Tracing side-chain replacements in a nanobody against a RimI-like acetylase

The target was a ribosomal protein S18 acetylase RimI-like enzyme from Alphaproteobacteria: MLRRAIIADIPRLKIIRSSVVENVLGDASRVLDAHYEWFVVNPGIFLWKEQSEIVAFSAADPRDGSIWALFVLPEFESRGIGSALLEASCNVLKAAGLSRAWLTTDPGTRAERFYRNAGWEVVGTKNDELLLERIF

The starting binder was a nanobody of 118 residues: QVQLQESGGGLVQAGGSLRLSCAASAANFDDLVMGWYRQAPGKERAAAAAALPGGLTFAADSVKGRFTISRDNAKNTVYLQMNSLKPEDTAVYYCAAVDLDNNGNLYWGQGTQVTVSS

Structure prediction before any mutation:
């Protein structure tokens, strides 16, 4: 079940992110509580619940057109959850007036395959990650 | 479910102003991401401005300083104030909304024509 996150959900969202991020030391230390708090209201974080547990979330950054977050617990992958969250976040970017969305992901991963199957194209690299773009 | 109705379009001379309105039929207007798009003849629909629930607003570079988006949550209405209009601003202007509380669904209005003459 998809819903909008509230401030009280942030601790759980951090747990989900940490559970799926392999290289925590590099990037995780730069994700502050203020980042989550900002996205909860600007304009919102979408989360997905299964049996009363939050198992996935996504957010878009309307300032630059990026997908700031898309995380699904591994046990809940391949159920259409990631696609639904990505669509909701892309709709935010569309309504905010962006003509495209971008993100980065590690090469050669299930995440790369997921985005390619969702119509995203690799357009370069950024900080040793693939840079992907979706034109609206 | 969200229904959007634009109004305020029309014919105006270059240098003039118009104010567009978009009335929303929604149970929770305060939580909508509201935006304005425009589509000029022979071109793709392009963003003009957006207003987030938290009060943050955005405008496309082509209209910054000339167009101002605002919202009146008591009237379930978003406005686009268009000043210093140019012939290149001629387009059909569409209101858009994302309902953050309903699966992030995207809704469009029917559009209102703005024509800027020389």

Numbering runs sequentially along each chain rather than by an antibody scheme. All structures and binding effects here were computed, and none was measured.

The site on the target included a helical face bearing N91, V92, K94, A95 and A96, followed by a loop at G97. Nearby lay the stretch from V41 to F46, a loop carrying P62 and R63, and the positively charged R4. The nanobody met this surface with its three binding loops, CDR1 to CDR3, and some framework. Each round modified the baseline, meaning the best design so far.

Round 1 tried G54E + V98L + D101K. Binder V98 had rested against target N91, V92 and A95, while G54 and D101 grazed target V41 and R4, respectively. With these replacements, the binder was predicted to hold the target less firmly. No reliable pose emerged, but leucine may have crowded the helix, or lysine repelled target R4.

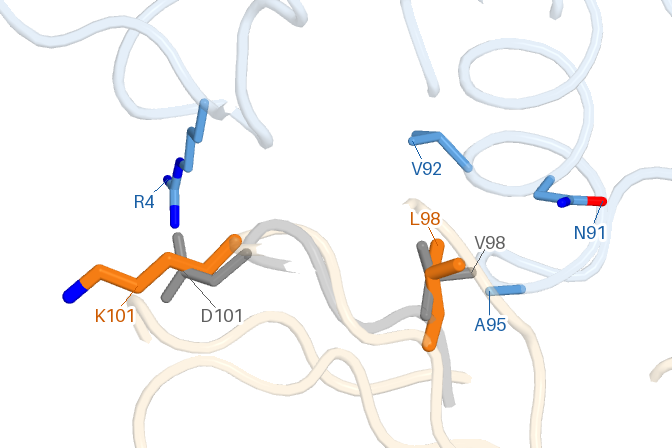
V98L + D101K near target R4, N91, V92 and A95, with old side chains gray, new ones orange and target residues blue. Throughout, dashed lines are the polar contacts of just the one model drawn; the text goes by what most predictions agree on, which may be fewer bonds.

Round 2 made F58Q + G104V + L106K. Binder F58 had lain against target P62 and R63, the G104 backbone had hydrogen-bonded to target N91, and L106 had touched target N91 and K94. In this variant, the modelled hold was weaker. Its placement was uncertain, though trading two hydrophobic contact residues for polar ones plausibly cost packing.

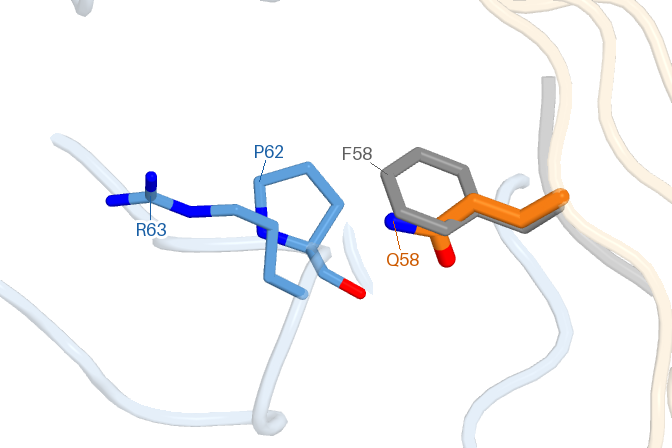
F58Q laid onto the earlier pose, beside target P62 and R63.

Round 3 introduced L100D + N103L in CDR3. Binder L100 had nestled against target R4, P43 and F46, and N103 had brushed target L2 and A88. The computed verdict was a loss, with no dependable pose. Aspartate could in principle pair with arginine, but burying its charge beside target F46 was probably costly.

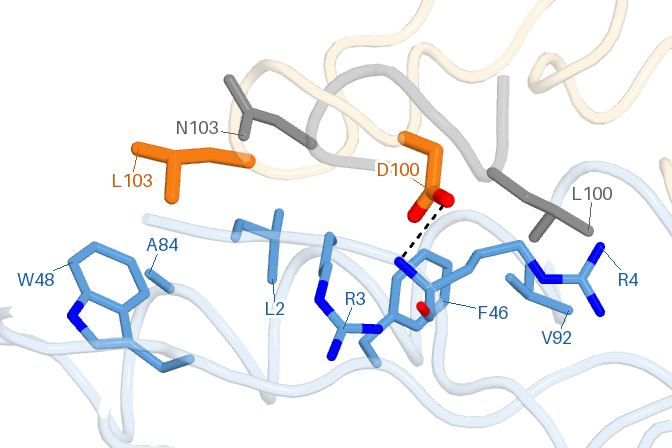
L100D + N103L among target residues including L2, R4, F46 and V92.

Round 4 tested G35T + G54S + L100Y. The two glycines had only skimmed target A95 and V41, whereas L100 had met target R4, P43 and F46. For this combination, the binding prediction was unfavorable. Without a settled pose, the cause remained open.

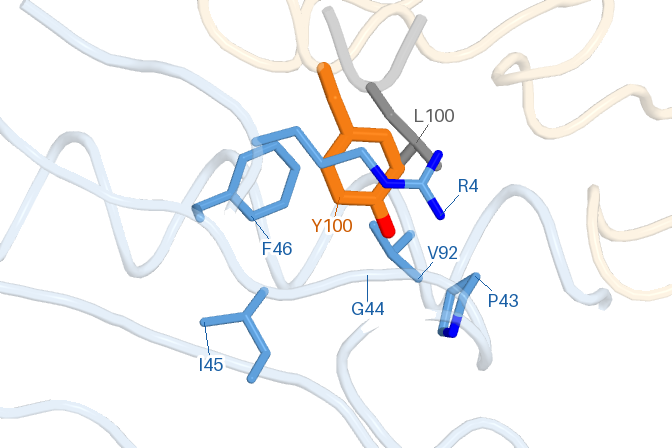
L100Y with target R4, P43 to F46, and V92.

Round 5 combined L52Y + G54Y + G104D. Binder L52, in CDR2, had leaned on target N42 and P43, G54 had sat near target V41, and G104 had bonded to target N91. With these changes, the binder was expected to grip less firmly, so the starting design remained the baseline. The variant could not be placed with confidence, leaving no contacts to explain the result.

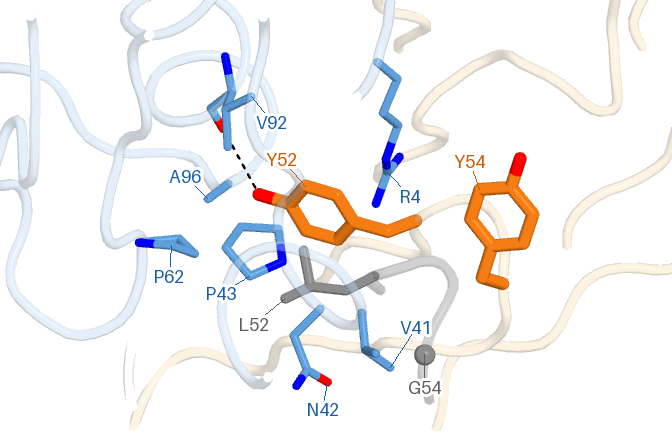
L52Y + G54Y among target residues including V41, N42, P43 and P62.

Round 6 brought L52F + V98S + N103L. Binder L52 had contacted target N42 and P43, V98 had rested on the target helix, and N103 had scarcely reached target L2 and A88. In this variant, the predicted hold was stronger, and it became the baseline. The pose shifted, setting F52 against target P43, V92, A95 and A96, and L103 against target N91 and V92. Binder S98 made no lasting contact, and binder D31 lost its salt bridge to target R4. The new hydrophobic packing may have outweighed those losses.

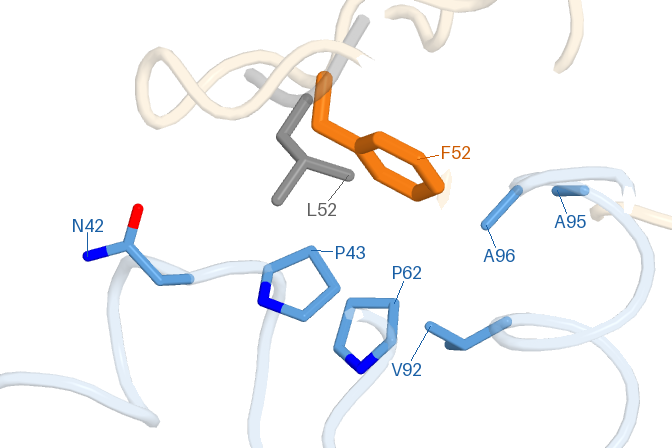
L52F with target N42, P43, P62, V92, A95 and A96.

Round 7 applied S98V + L100F. Binder S98 had lacked a steady partner, and L100 by then touched only target R4. The computed verdict was a gain, and both replacements were carried forward. In another shift of pose, F100 spread across target R4, G44, I45 and F46, and binder D31 regained its salt bridge. The restored V98 only grazed the helix, making the broad aromatic ring the likelier contributor, although neither change was tested alone.

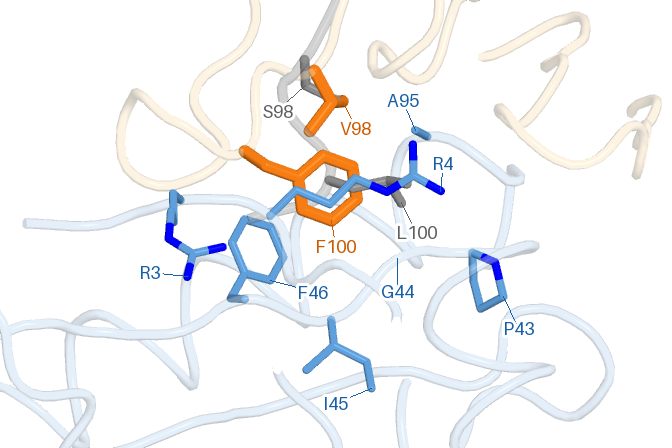
S98V + L100F near target R4, F46 and A95, with the old binder laid onto the new pose.

Round 8 tried P53L + F58N + G104A. Binder P53 had pressed on target R4, F58 had covered target P62, R63 and A96, and G104 had kept its bond to target N91. Here the binding prediction was strongly unfavorable. No trustworthy pose was found, but a small, polar asparagine seemed a poor substitute for the ring at binder position 58.

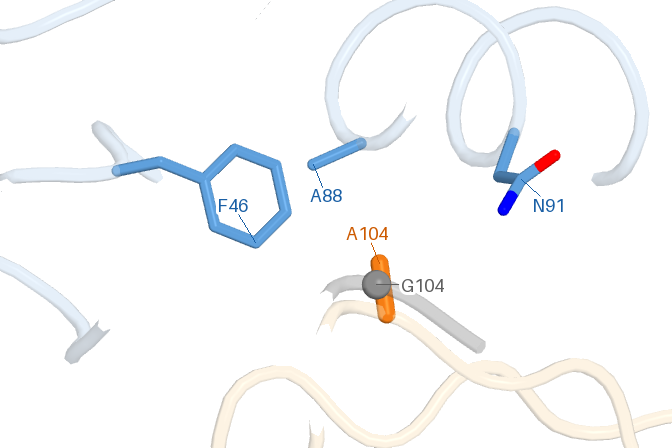
G104A beside target F46, A88 and N91.

Round 9 made D31A + F100L + L103N. Binder D31 had paired with target R4, F100 had spanned target R4 and G44 to F46, and L103 had touched target L2. With these replacements, the modelled binder held less firmly. Binder N103 still met target L2, but A31 could form no salt bridge and L100 reached only target R4 and F46. Losing both charge pairing and aromatic coverage probably mattered.

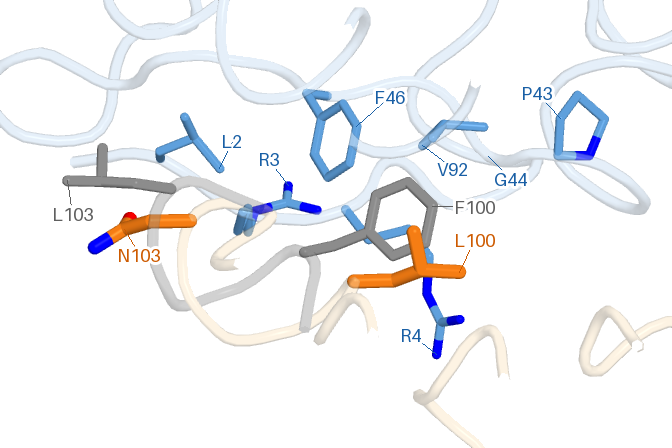
F100L + L103N among target residues including L2, R4, G44 and F46.

Round 10 tested F52T + P53K. Binder F52 had contacted target P43, P62, V92 and A96, and P53 had adjoined target R4. In this variant, the predicted hold was much weaker. The threonine hydrogen-bonded to target N42 but retained only P43 of the ring's partners. The lysine brought a positive charge close to target R4, whose salt bridge to binder D31 disappeared. Reduced packing and charge repulsion were both plausible causes.

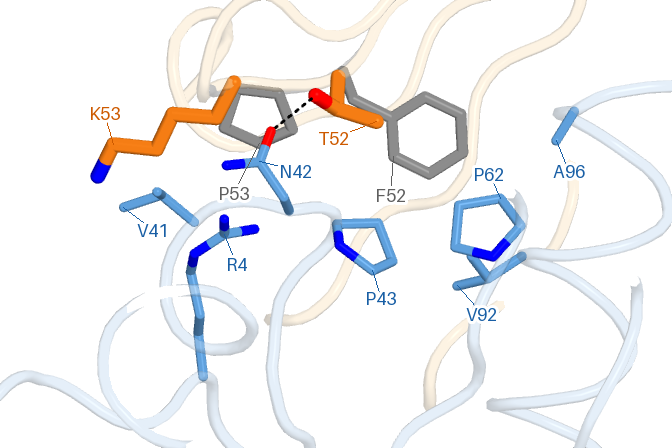
F52T + P53K among target residues including R4, N42, P43 and P62.

Round 11 introduced D31Y + L56S + G104A. Binder D31 had paired with target R4, L56 had rested on target W38 and N42, and G104 had bonded to target N91. The computed verdict was a large loss. Tyrosine could not preserve the salt bridge, but with no credible pose the blame could not be apportioned.

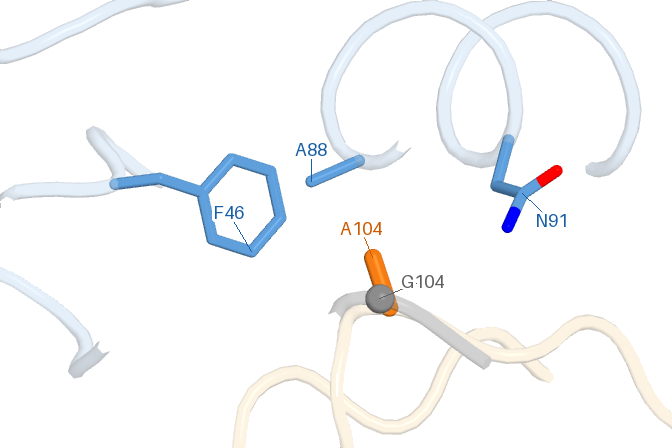
G104A with target F46, A88 and N91.

Round 12 paired G54N + N105K. Binder G54 had made backbone-to-backbone hydrogen bonds with target V41 and N42, while N105 had just reached target N91. For this pair, predicted binding was far less favorable, and the pose was unresolved. A polar side chain at binder position 54 may have disturbed the backbone pairing without offering useful packing in return.

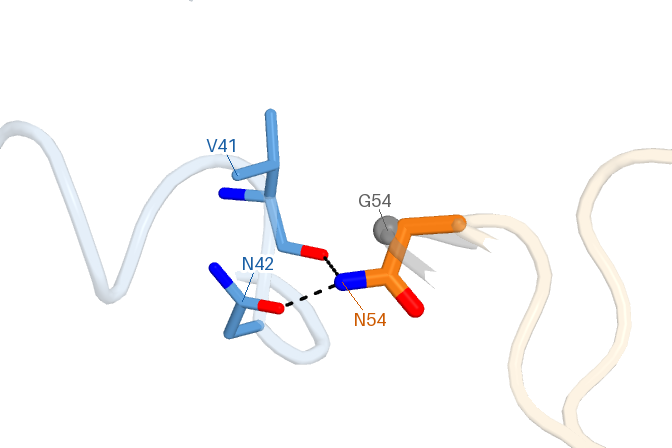
G54N beside target V41 and N42.

Round 13 combined F52L + L56F + D101N. Binder F52 had bridged target P43, P62 and the helix, L56 had met target W38 and N42, and D101 had skimmed target L2 to R4. With these changes, the binder was predicted to hold far less firmly. Binder L52 kept only target P62, F56 lay against target R63, and N101 had no steady partner. The shrunken footprint at position 52 was one likely cause.

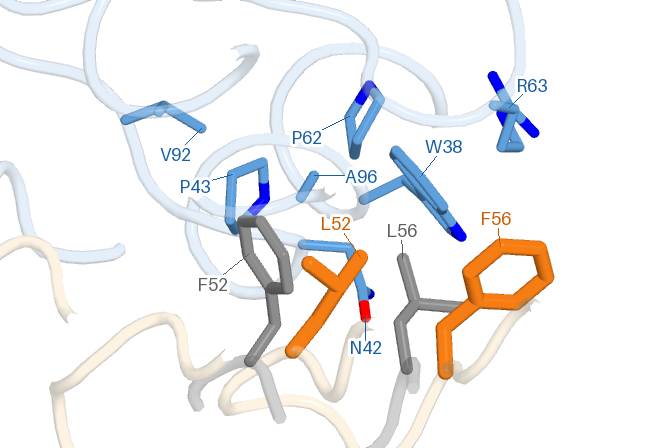
F52L + L56F among target residues including W38, P43, P62 and R63.

Round 14 applied L103W + G104Q. Binder L103 had touched target L2, and the G104 backbone had bonded to target N91. In this variant, the modelled hold was about the same, and the baseline was kept. The glutamine hydrogen-bonded to target N91 and the backbone of target A88, but the tryptophan found no stable contact and binder D31 lost its salt bridge. These effects may have cancelled, and glycine was evidently not indispensable at position 104.

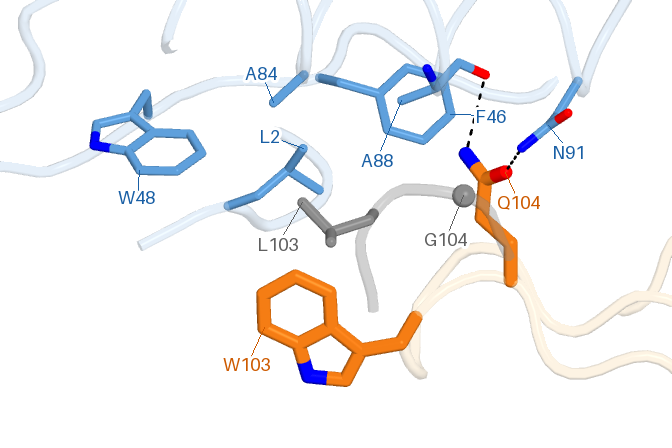
L103W + G104Q among target residues including L2, A88 and N91.

Round 15 tried F52I + P53I + F58M. Binder F52 had spanned target P43, P62, V92 and A96, P53 had met target R4, and F58 had covered target P62, R63 and A96. The computed verdict was a heavy loss. Binder I52 made no steady contact, I53 took over target P43, P62 and A96, and M58 kept only target P62. The aliphatic chains apparently could not reproduce the fit of the two rings.

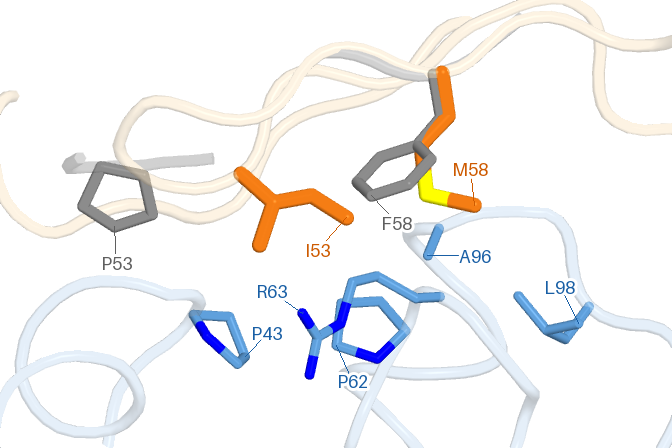
P53I + F58M near target P43, P62, R63 and A96, with the old binder laid onto the new pose.

Round 16 made F52L + F58I + F100Y. Binder F52 and F58 had shared target P62 and A96, among other partners, and F100 had covered target R4 and G44 to F46. The binding prediction for this set was strongly unfavorable. The tyrosine added hydrogen bonds to the backbone of target P43 and G44, but binder L52 and I58 both lost the helix. That lost packing may have outweighed any benefit from the hydroxyl.

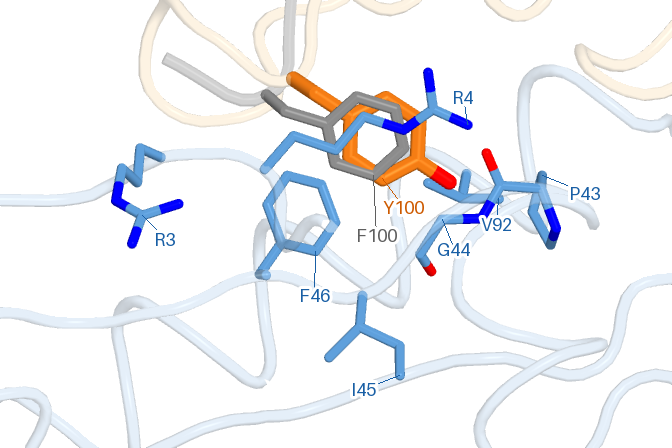
F100Y with target R3, R4, P43 to F46, and V92.

Round 17 tested M34V + G54L + L56G. Binder M34 had made no regular target contact, G54 had paired with the backbone of target V41 and N42, and L56 had touched target W38 and N42. With these replacements, the binder was predicted to hold more firmly and became the baseline. The pose moved, placing L54 against target R4 and V41, while G56 only brushed the surface and V34 stayed clear. In the binder's framework, R45 and A47 gained hydrogen bonds to the backbone of target L98 and G97, respectively, although binder F52 left the helix. Leucine's packing and the closer framework fit may together have explained the gain.

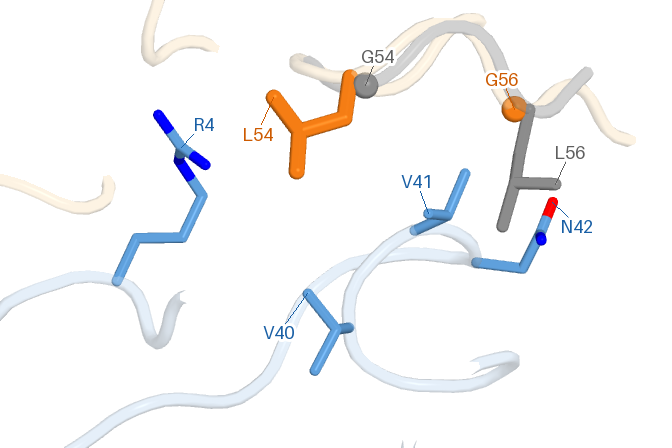
G54L + L56G near target R4 and V40 to N42, with the old binder laid onto the new pose.

The best design overall came from round 17, carried M34V + L52F + G54L + L56G + L100F + N103L, and was predicted to bind far better than the start, with a confidently modelled interface: QVQLQESGGGLVQAGGSLRLSCAASAANFDDLVVGWYRQAPGKERAAAAAAFPLGGTFAADSVKGRFTISRDNAKNTVYLQMNSLKPEDTAVYYCAAVDFDNLGNLYWGQGTQVTVSS

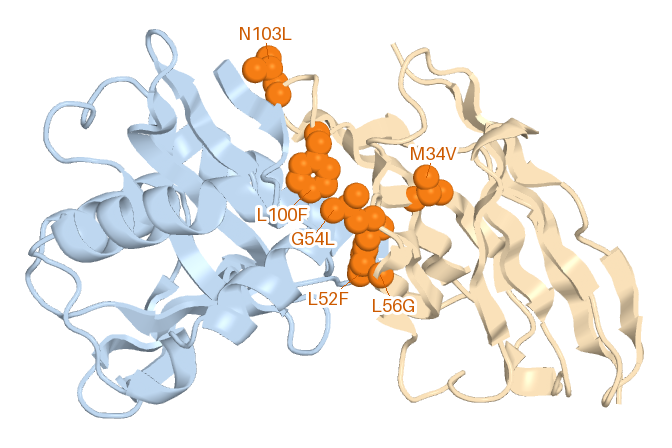
The whole final complex, with the target pale blue, the binder pale orange and side chains that differ from the start as orange spheres.

The predictions favored phenylalanine at three binder positions: 52 against target N42, P43 and P62; 58 against target P62, R63 and A96; and 100 against target R4, G44 and F46. Around target R4, they favored an aspartate at binder position 31 for charge pairing, with P53 and L54 supplying nonpolar packing and a glycine nearby at 56. Binder V98, L106 and the G104 backbone engaged the target helix, while framework Y37, R45 and A47 met the loop beyond it.

Because replacements always came in groups, these individual preferences remained inferences. Within that limit, the predictions argued against smaller or more polar substitutes for the three rings, against polar side chains at binder position 54, and against placing lysine beside target R4.